Redesigning a nanobody against an alphaproteobacterial HPr

A lysine on the last helix of the target, an HPr-family phosphotransferase system protein from Alphaproteobacteria, met a run of aspartates in the starting nanobody. Nothing here was measured; structures and outcomes alike came from prediction.

Target: MSRGDAGQCDAAQSDAAESGAARSDAARSDAARSDAAAVLRRDLRIVNRKGLHARASARFVETVERFEAVATVSKDGMRVDGRSIMGLLMLAASHGSVIEVETRGPEAPALLKALAELVGDMFGEGG

Starting nanobody: QVQLVETGGGLVQAGGSLRLSCATSGFDVRDYINGWYRQAPGKERELVASIDDDGIIDYADSVKGRFTISRDNAKNTISLEMNSLKPDDTAVYYCNIQDSRNPDLNNWGQGTQVTVSS

In silico complex, binder last:
């Protein structure tokens, strides 16, 4: 699809990316790149009763994986990968908490909006 | 047929201003996320500014306060007003549409060159 043409630089040179150390670092660059022009940020308030628990975190990750983009989520000084269910759980973001979501990549705007909608829709939990 | 065409690029001295315009057809700009991206030689294409279908605007930190994205619904155009330009803003600028509900909808213009000399 059209998204792949501009985002050809994949972090996949990826000698580290294929295994646990996570690094997803090449195209994403280091922390200095996080201050660059490419990062969108938004605070999202958790409004579902159970907060960012296992099923909500799984829905969050599923949403991130639909876009040619990545997300980083922060709360209380902890930063986690938006593709890590375990990372999201460790934020302990309960009802009423605010998480900061950063997105970057070719579809960062669409991903940020999709995540804002998911969170605002209570992760589809009805309450 | 969805089409996006950028105009307004050019050569400008540092500190100067340019206004880019994206003429669109085949869709209503109000229904989508509209964005401006840029790509400098040897670098990845990166987001500069976006305005979504609810009118919420986001800017990359490096351009915040200097660039303004806007949308003219009557003309079906998306614009980027660029002030206080710096040599680091030199790039090809692309207009884009996206949809948070359909990631496969991701359309690009041909680009317009902006060159900022010191």
């Amino acid at each position: 699809m059209s998204r792949g043409d501009a985002g050809q630089c994949d972090a996949a040179q990826s000698d580290a990316a294929e295994s646990g150390a996570a690094r997803s670092d090449a195209a994403r660059s280091d922390a200095a790149r996080s201050d660059a022009a490419a990062v969108l940020r938004r605070d999202l308030r958790i409004v579902n009763r159970k907060g960012l628990h296992a099923r909500a975190s799984a829905r969050f990750v599923e949403t991130v994986e639909r876009f040619e983009a990545v997300a980083t989520v922060s709360k209380d000084g902890m930063r986690v990968d938006g593709r890590s269910i375990m990372g999201l759980l460790m934020l302990a973001a309960s009802h009423g908490s605010v998480i900061e979501v950063e997105t970057r990549g070719p579809e960062a705007p669409a991903l940020l909006k999709a995540l804002a909608e998911l969170v605002g829709d209570m992760f589809g939990e009805g309450g | 047929q969805v089409q996006l065409v950028e105009t307004g690029g050019g050569l400008v001295q540092a500190g100067g201003s340019l206004r880019l315009s994206c003429a669109t057809s085949g869709f209503d700009v109000r229904d989508y996320i509209n964005g401006w991206y840029r790509q400098a030689p040897g670098k990845e294409r990166e987001l500069v500014a976006s305005i979504d279908d609810d009118g919420i605007i986001d800017y990359a930190d490096s351009v915040k306060g200097r660039f303004t994205i806007s949308r003219d619904n009557a003309k079906n155009t998306i614009s980027l007003e660029m002030n206080s330009l710096k040599p680091d803003d030199t790039a090809v600028y692309y207009c884009n549409i996206q949809d948070s509900r359909n990631p496969d909808l991701n359309n690009w213009g041909q680009g317009t060159q902006v060159t900022v000399s010191s």

Numbering is sequential along each chain, without an antibody scheme. The lysine, K113, formed salt bridges with the binder's CDR2 residues D52, D53 and D54. Nearby, the binder's I33, L47 and S50 rested against target P109, and its D58 paired with target R42 on a strand. CDR3 reached across target E107, A110 and E117 to R66 and F67. Each candidate was compared with its parent, the best design at that point.

1. The predicted effect of D28R/R101K on binding was favorable. In CDR3, R101 had hydrogen-bonded through its backbone to target R66, whereas K101 formed a salt bridge with target E117. Position 28 in CDR1 had no steady contact before or after. The new charge pair was the likelier source of the gain, though neither change was tried alone. Both were carried forward.

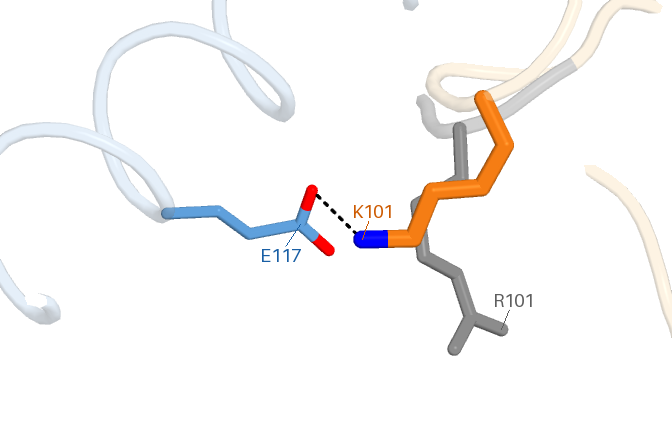
R101K beside target E117, with the old side chain gray, the new one orange and target residues blue. The close-ups each come from a single predicted structure, whose polar contacts are dashed; a bond that most other predictions lack is treated as absent in the text.

2. Versus the parent, I56L/L105I was predicted to bind better. In CDR2, I56 had only grazed target R42, while L56 settled against it, perhaps because leucine branches farther from the backbone and could better reach the arginine's aliphatic stem. In CDR3, I105 brushed target E107 where L105 had made no steady contact. Although binder N106 lost its hydrogen bond to E107, this candidate became the parent.

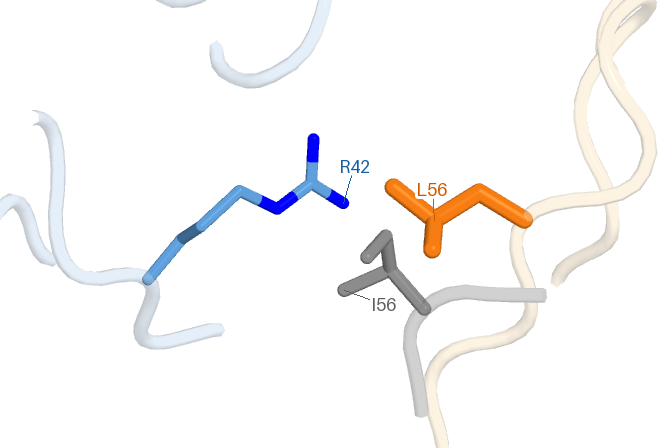
I56L beside target R42.

3. Modelled engagement of the target waned sharply with D52A/S100Y. A52 gave up the aspartate's packing and salt bridge with target K113. In CDR3, S100 had fitted against target K113 and A114 and hydrogen-bonded to E117; Y100 covered more of that helix but lacked the bond. The pose shifted, and binder K101 lost E117 while N106 regained E107. Extra packing apparently could not replace the polar contacts.

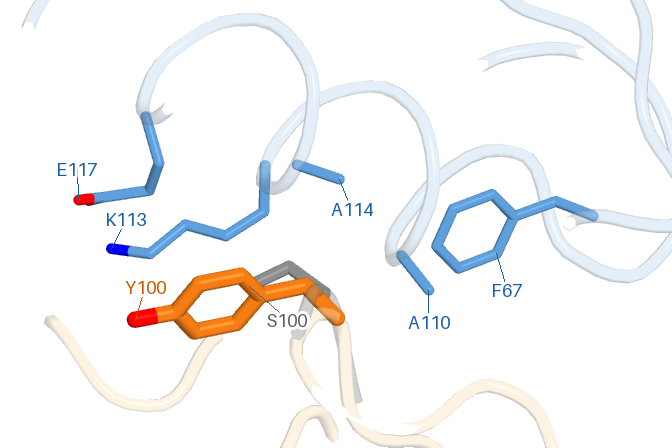
S100Y near target A110, K113, A114 and E117, with the old binder laid onto the new pose.

4. With Q98M/S100R, affinity was expected to fall steeply. The candidate could not be placed reliably, so its contacts were unknown. In the parent's CDR3, Q98 had hydrogen-bonded to the backbone of target P106 and A110, which a methionine side chain cannot reproduce. Arginine might have suited target E117 in charge, but was probably too large for the serine's place against the helix.

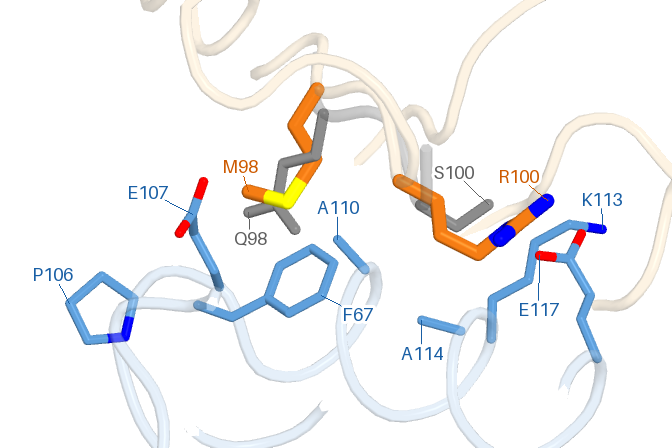
Q98M/S100R near target P106, A110, K113 and E117, laid onto the parent's pose.

5. For S50N/S100T, the predicted call was reduced binding. N50 in CDR2 lay against target P109 as the serine had. T100 added packing on target A110 but lost the hydrogen bond to E117, and the pose moved, bringing binder L47 against target A38. Threonine retains a hydroxyl, so its extra methyl may have spoiled the bond's geometry, though N50 could also have contributed.

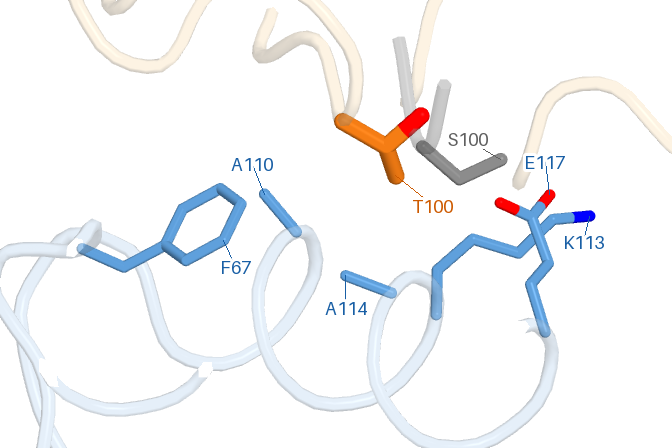
S100T near target A110, K113, A114 and E117.

6. The computed effect of S50T/D52N was strongly detrimental, and no dependable pose emerged. S50 had sat against target P109, where threonine would add a branch. Asparagine kept roughly the shape of D52 but removed the charge that had paired with target K113. Together with D52A, this suggested that the carboxylate mattered, although both came with a second change.

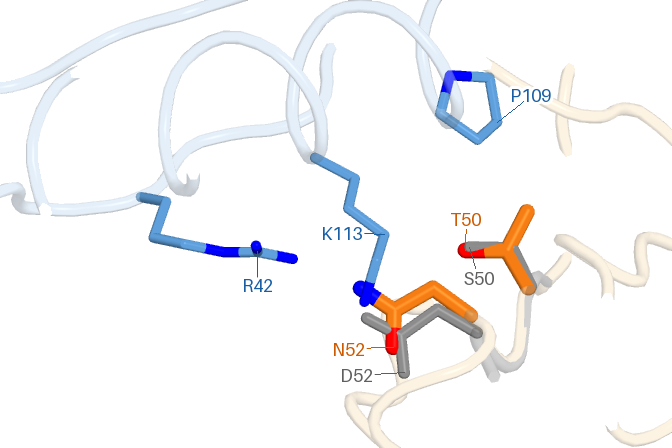
S50T/D52N near target R42, P109 and K113, laid onto the parent's pose.

7. Against the parent, I33W/D54Q was predicted to bind far worse. I33 in CDR1 had nestled against target P109, A110 and K113, and D54 had formed a salt bridge with that lysine. With no trustworthy pose, I could only infer that the indole crowded the helix, that neutral glutamine weakened the charge pairing, or both.

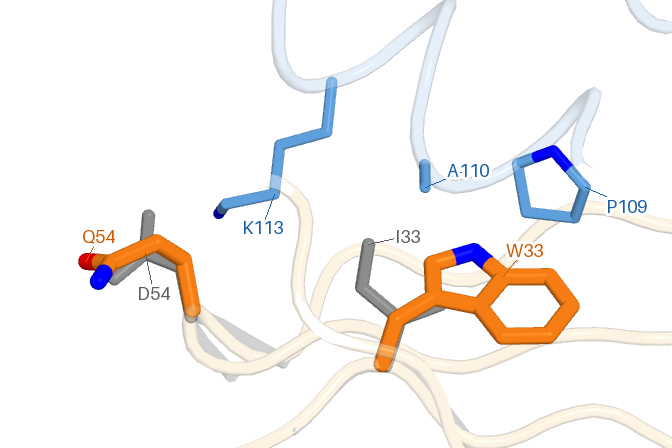
I33W/D54Q near target P109, A110 and K113, laid onto the parent's pose.

8. Predicted engagement dropped greatly with L56F/D99E. F56 still lay against target R42, and E99 in CDR3, like the aspartate, only skimmed target F67 and A110. The pose shifted, but these similar contacts did not explain so large a loss.

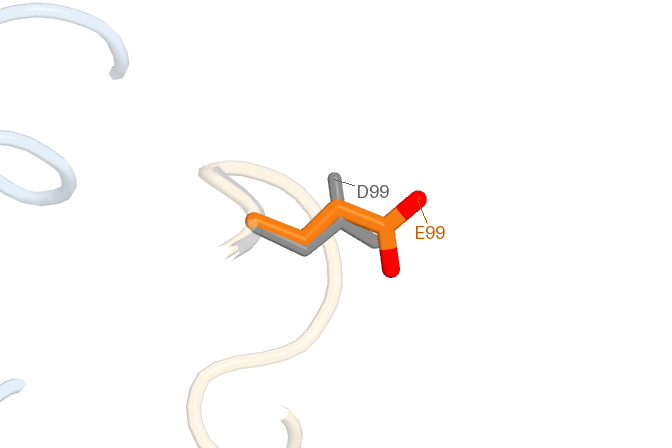
D99E, with the old binder laid onto the new pose and no target residue close enough to draw.

9. Affinity was expected to decrease markedly with L56D/D99K. Despite its complementary charge, D56 formed no salt bridge with target R42 and lost most of the leucine's contact. K99 remained at the fringe of target F67 and A110. The pose moved, and binder K101 lost the backbone hydrogen bond to target R66 that it made in this parent. Position 56 seemed better served by aliphatic packing than by charge.

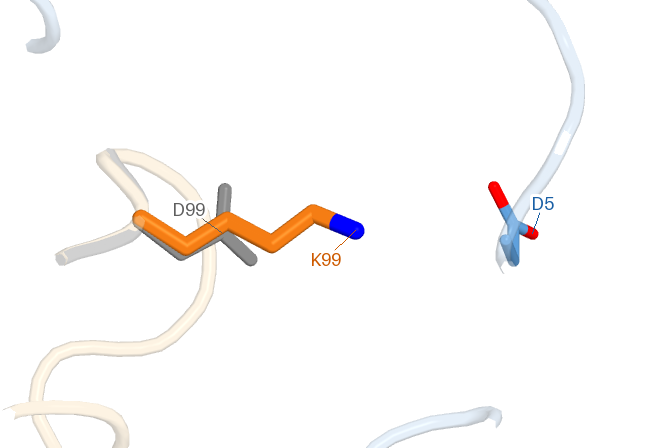
D99K near target D5, with the old binder laid onto the new pose.

10. The prediction for S50P/D99E was much weaker binding, without a credible pose. Proline at 50, where serine had met target P109, would remove a backbone NH and could distort the strand leading into CDR2. E99 replaced a residue only lightly touching the target, but it had also been in candidate 8, so it could not be dismissed.

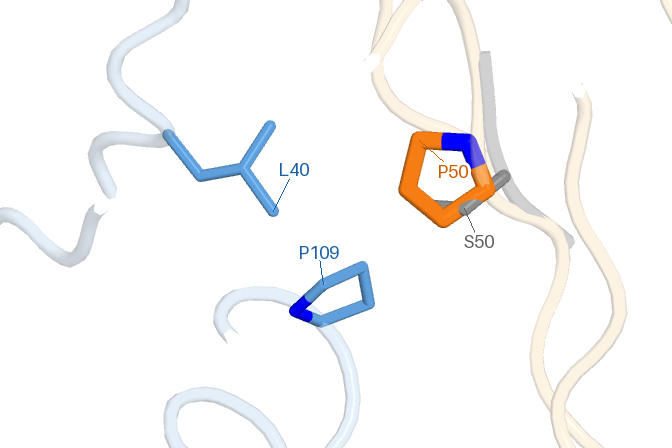
S50P near target L40 and P109, laid onto the parent's pose.

11. G55D/D99F had a favorable predicted effect on binding. Position 55 in CDR2 made no steady contact either way, and F99 merely brushed target F67 and A110, as D99 had. The pose shifted: binder N106 recovered its hydrogen bond to target E107, and D52 stopped packing against K113 but kept the salt bridge. The benefit may have been indirect and could not be assigned to either change. This became the new parent.

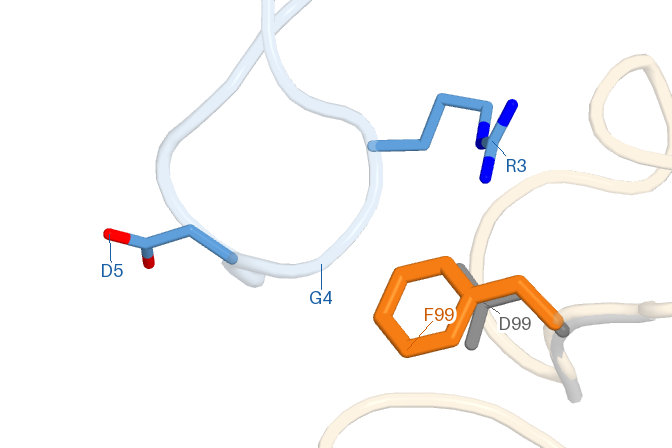
D99F near target R3, G4 and D5, with the old binder laid onto the new pose.

12. Compared with that parent, L56F/D104G bound far worse in the prediction. F56 again lay against target R42, but the pose moved and binder D58 lost its salt bridge to that arginine. Position 104 had no steady contact, though glycine may have loosened CDR3. This second large loss with F56, alongside a different change, suggested that the ring fitted poorly.

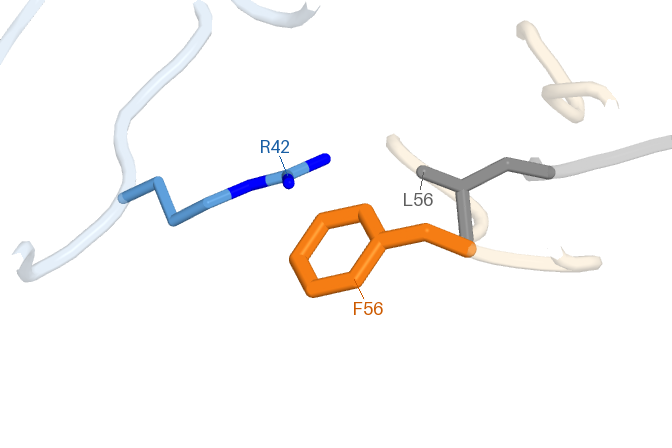
L56F beside target R42.

13. Modelled engagement weakened with G26L/N107L. Neither position, in CDR1 and CDR3 respectively, made steady contact before or after. Nevertheless, the pose shifted and the bridge from binder D58 to target R42 broke. Altered loop conformations might have been responsible; direct contacts offered no explanation.

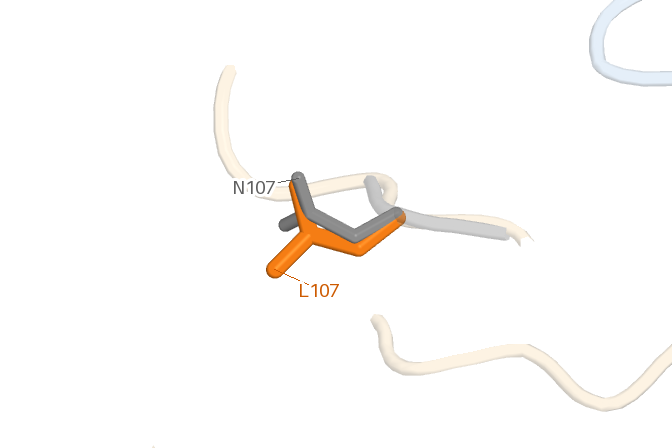
N107L, with the old binder laid onto the new pose and no target residue close enough to draw.

14. With D31R/D54F, expected affinity fell heavily, and the binding geometry was left uncertain. D31 in CDR1 had no steady partner, whereas D54 had paired with target K113. As with D54Q, removing that charge was a plausible cause, and R31 would have made the surface near the lysine less acidic still.

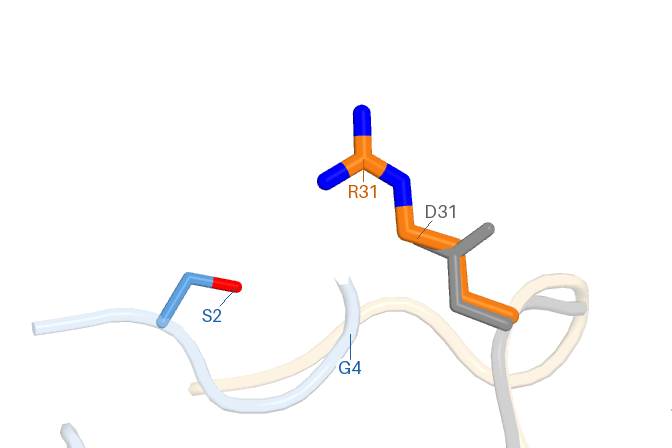
D31R near target S2 and G4, laid onto the parent's pose.

15. The predicted verdict on F27L/P103R was greatly reduced binding. R103 in CDR3 kept the proline's packing on target R66 and F67, adding a hydrogen bond to the R66 backbone and a salt bridge with E107. In the shifted pose, binder D61 also bonded backbone to backbone with target A37, and S100 met A110. These gains did not explain the loss. Proline may have braced CDR3, or F27, which like L27 had no steady target contact, may have supported CDR1.

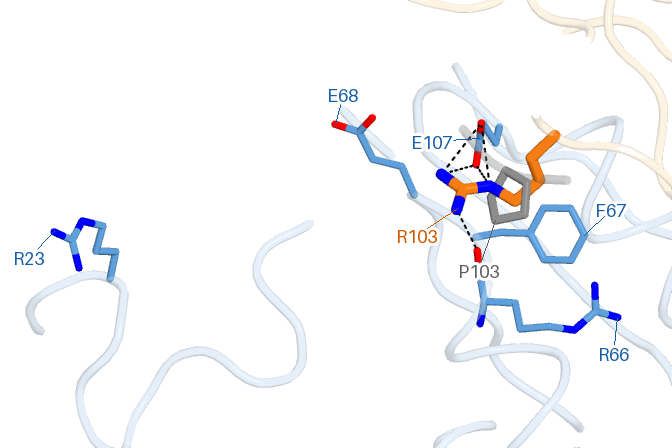
P103R near target R66, F67 and E107.

The best design was candidate 11, carrying D28R/G55D/I56L/D99F/R101K/L105I. It was predicted to bind far better than the start, with moderate confidence in its interface.

Final nanobody: QVQLVETGGGLVQAGGSLRLSCATSGFRVRDYINGWYRQAPGKERELVASIDDDDLIDYADSVKGRFTISRDNAKNTISLEMNSLKPDDTAVYYCNIQFSKNPDINNWGQGTQVTVSS

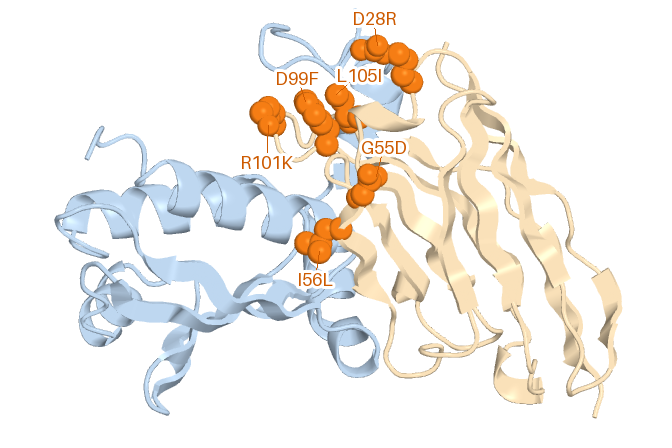
The final complex, with the target pale blue, the binder pale orange and side chains differing from the start as orange spheres.

Changes always came in pairs, so preferences at single positions remained inferences. The predictions favored binder aspartates at 52, 53 and 54 around target K113, with compact I33 and small S50 against P109. At target R42 they favored leucine at 56 for packing and aspartate at 58 for charge. In CDR3, they favored Q98 bonding to the target backbone, S100 and K101 engaging E117, and P103 against R66 and F67. Framework Y37, bonded to the backbone of target P106, and L47, against L40 and P109, supported the interface but were never varied. The changes to avoid, by these predictions, were neutralizing D52 or D54, enlarging 33, 50 or 100, putting phenylalanine or aspartate at 56, and replacing Q98 or P103, even for the sake of extra contacts.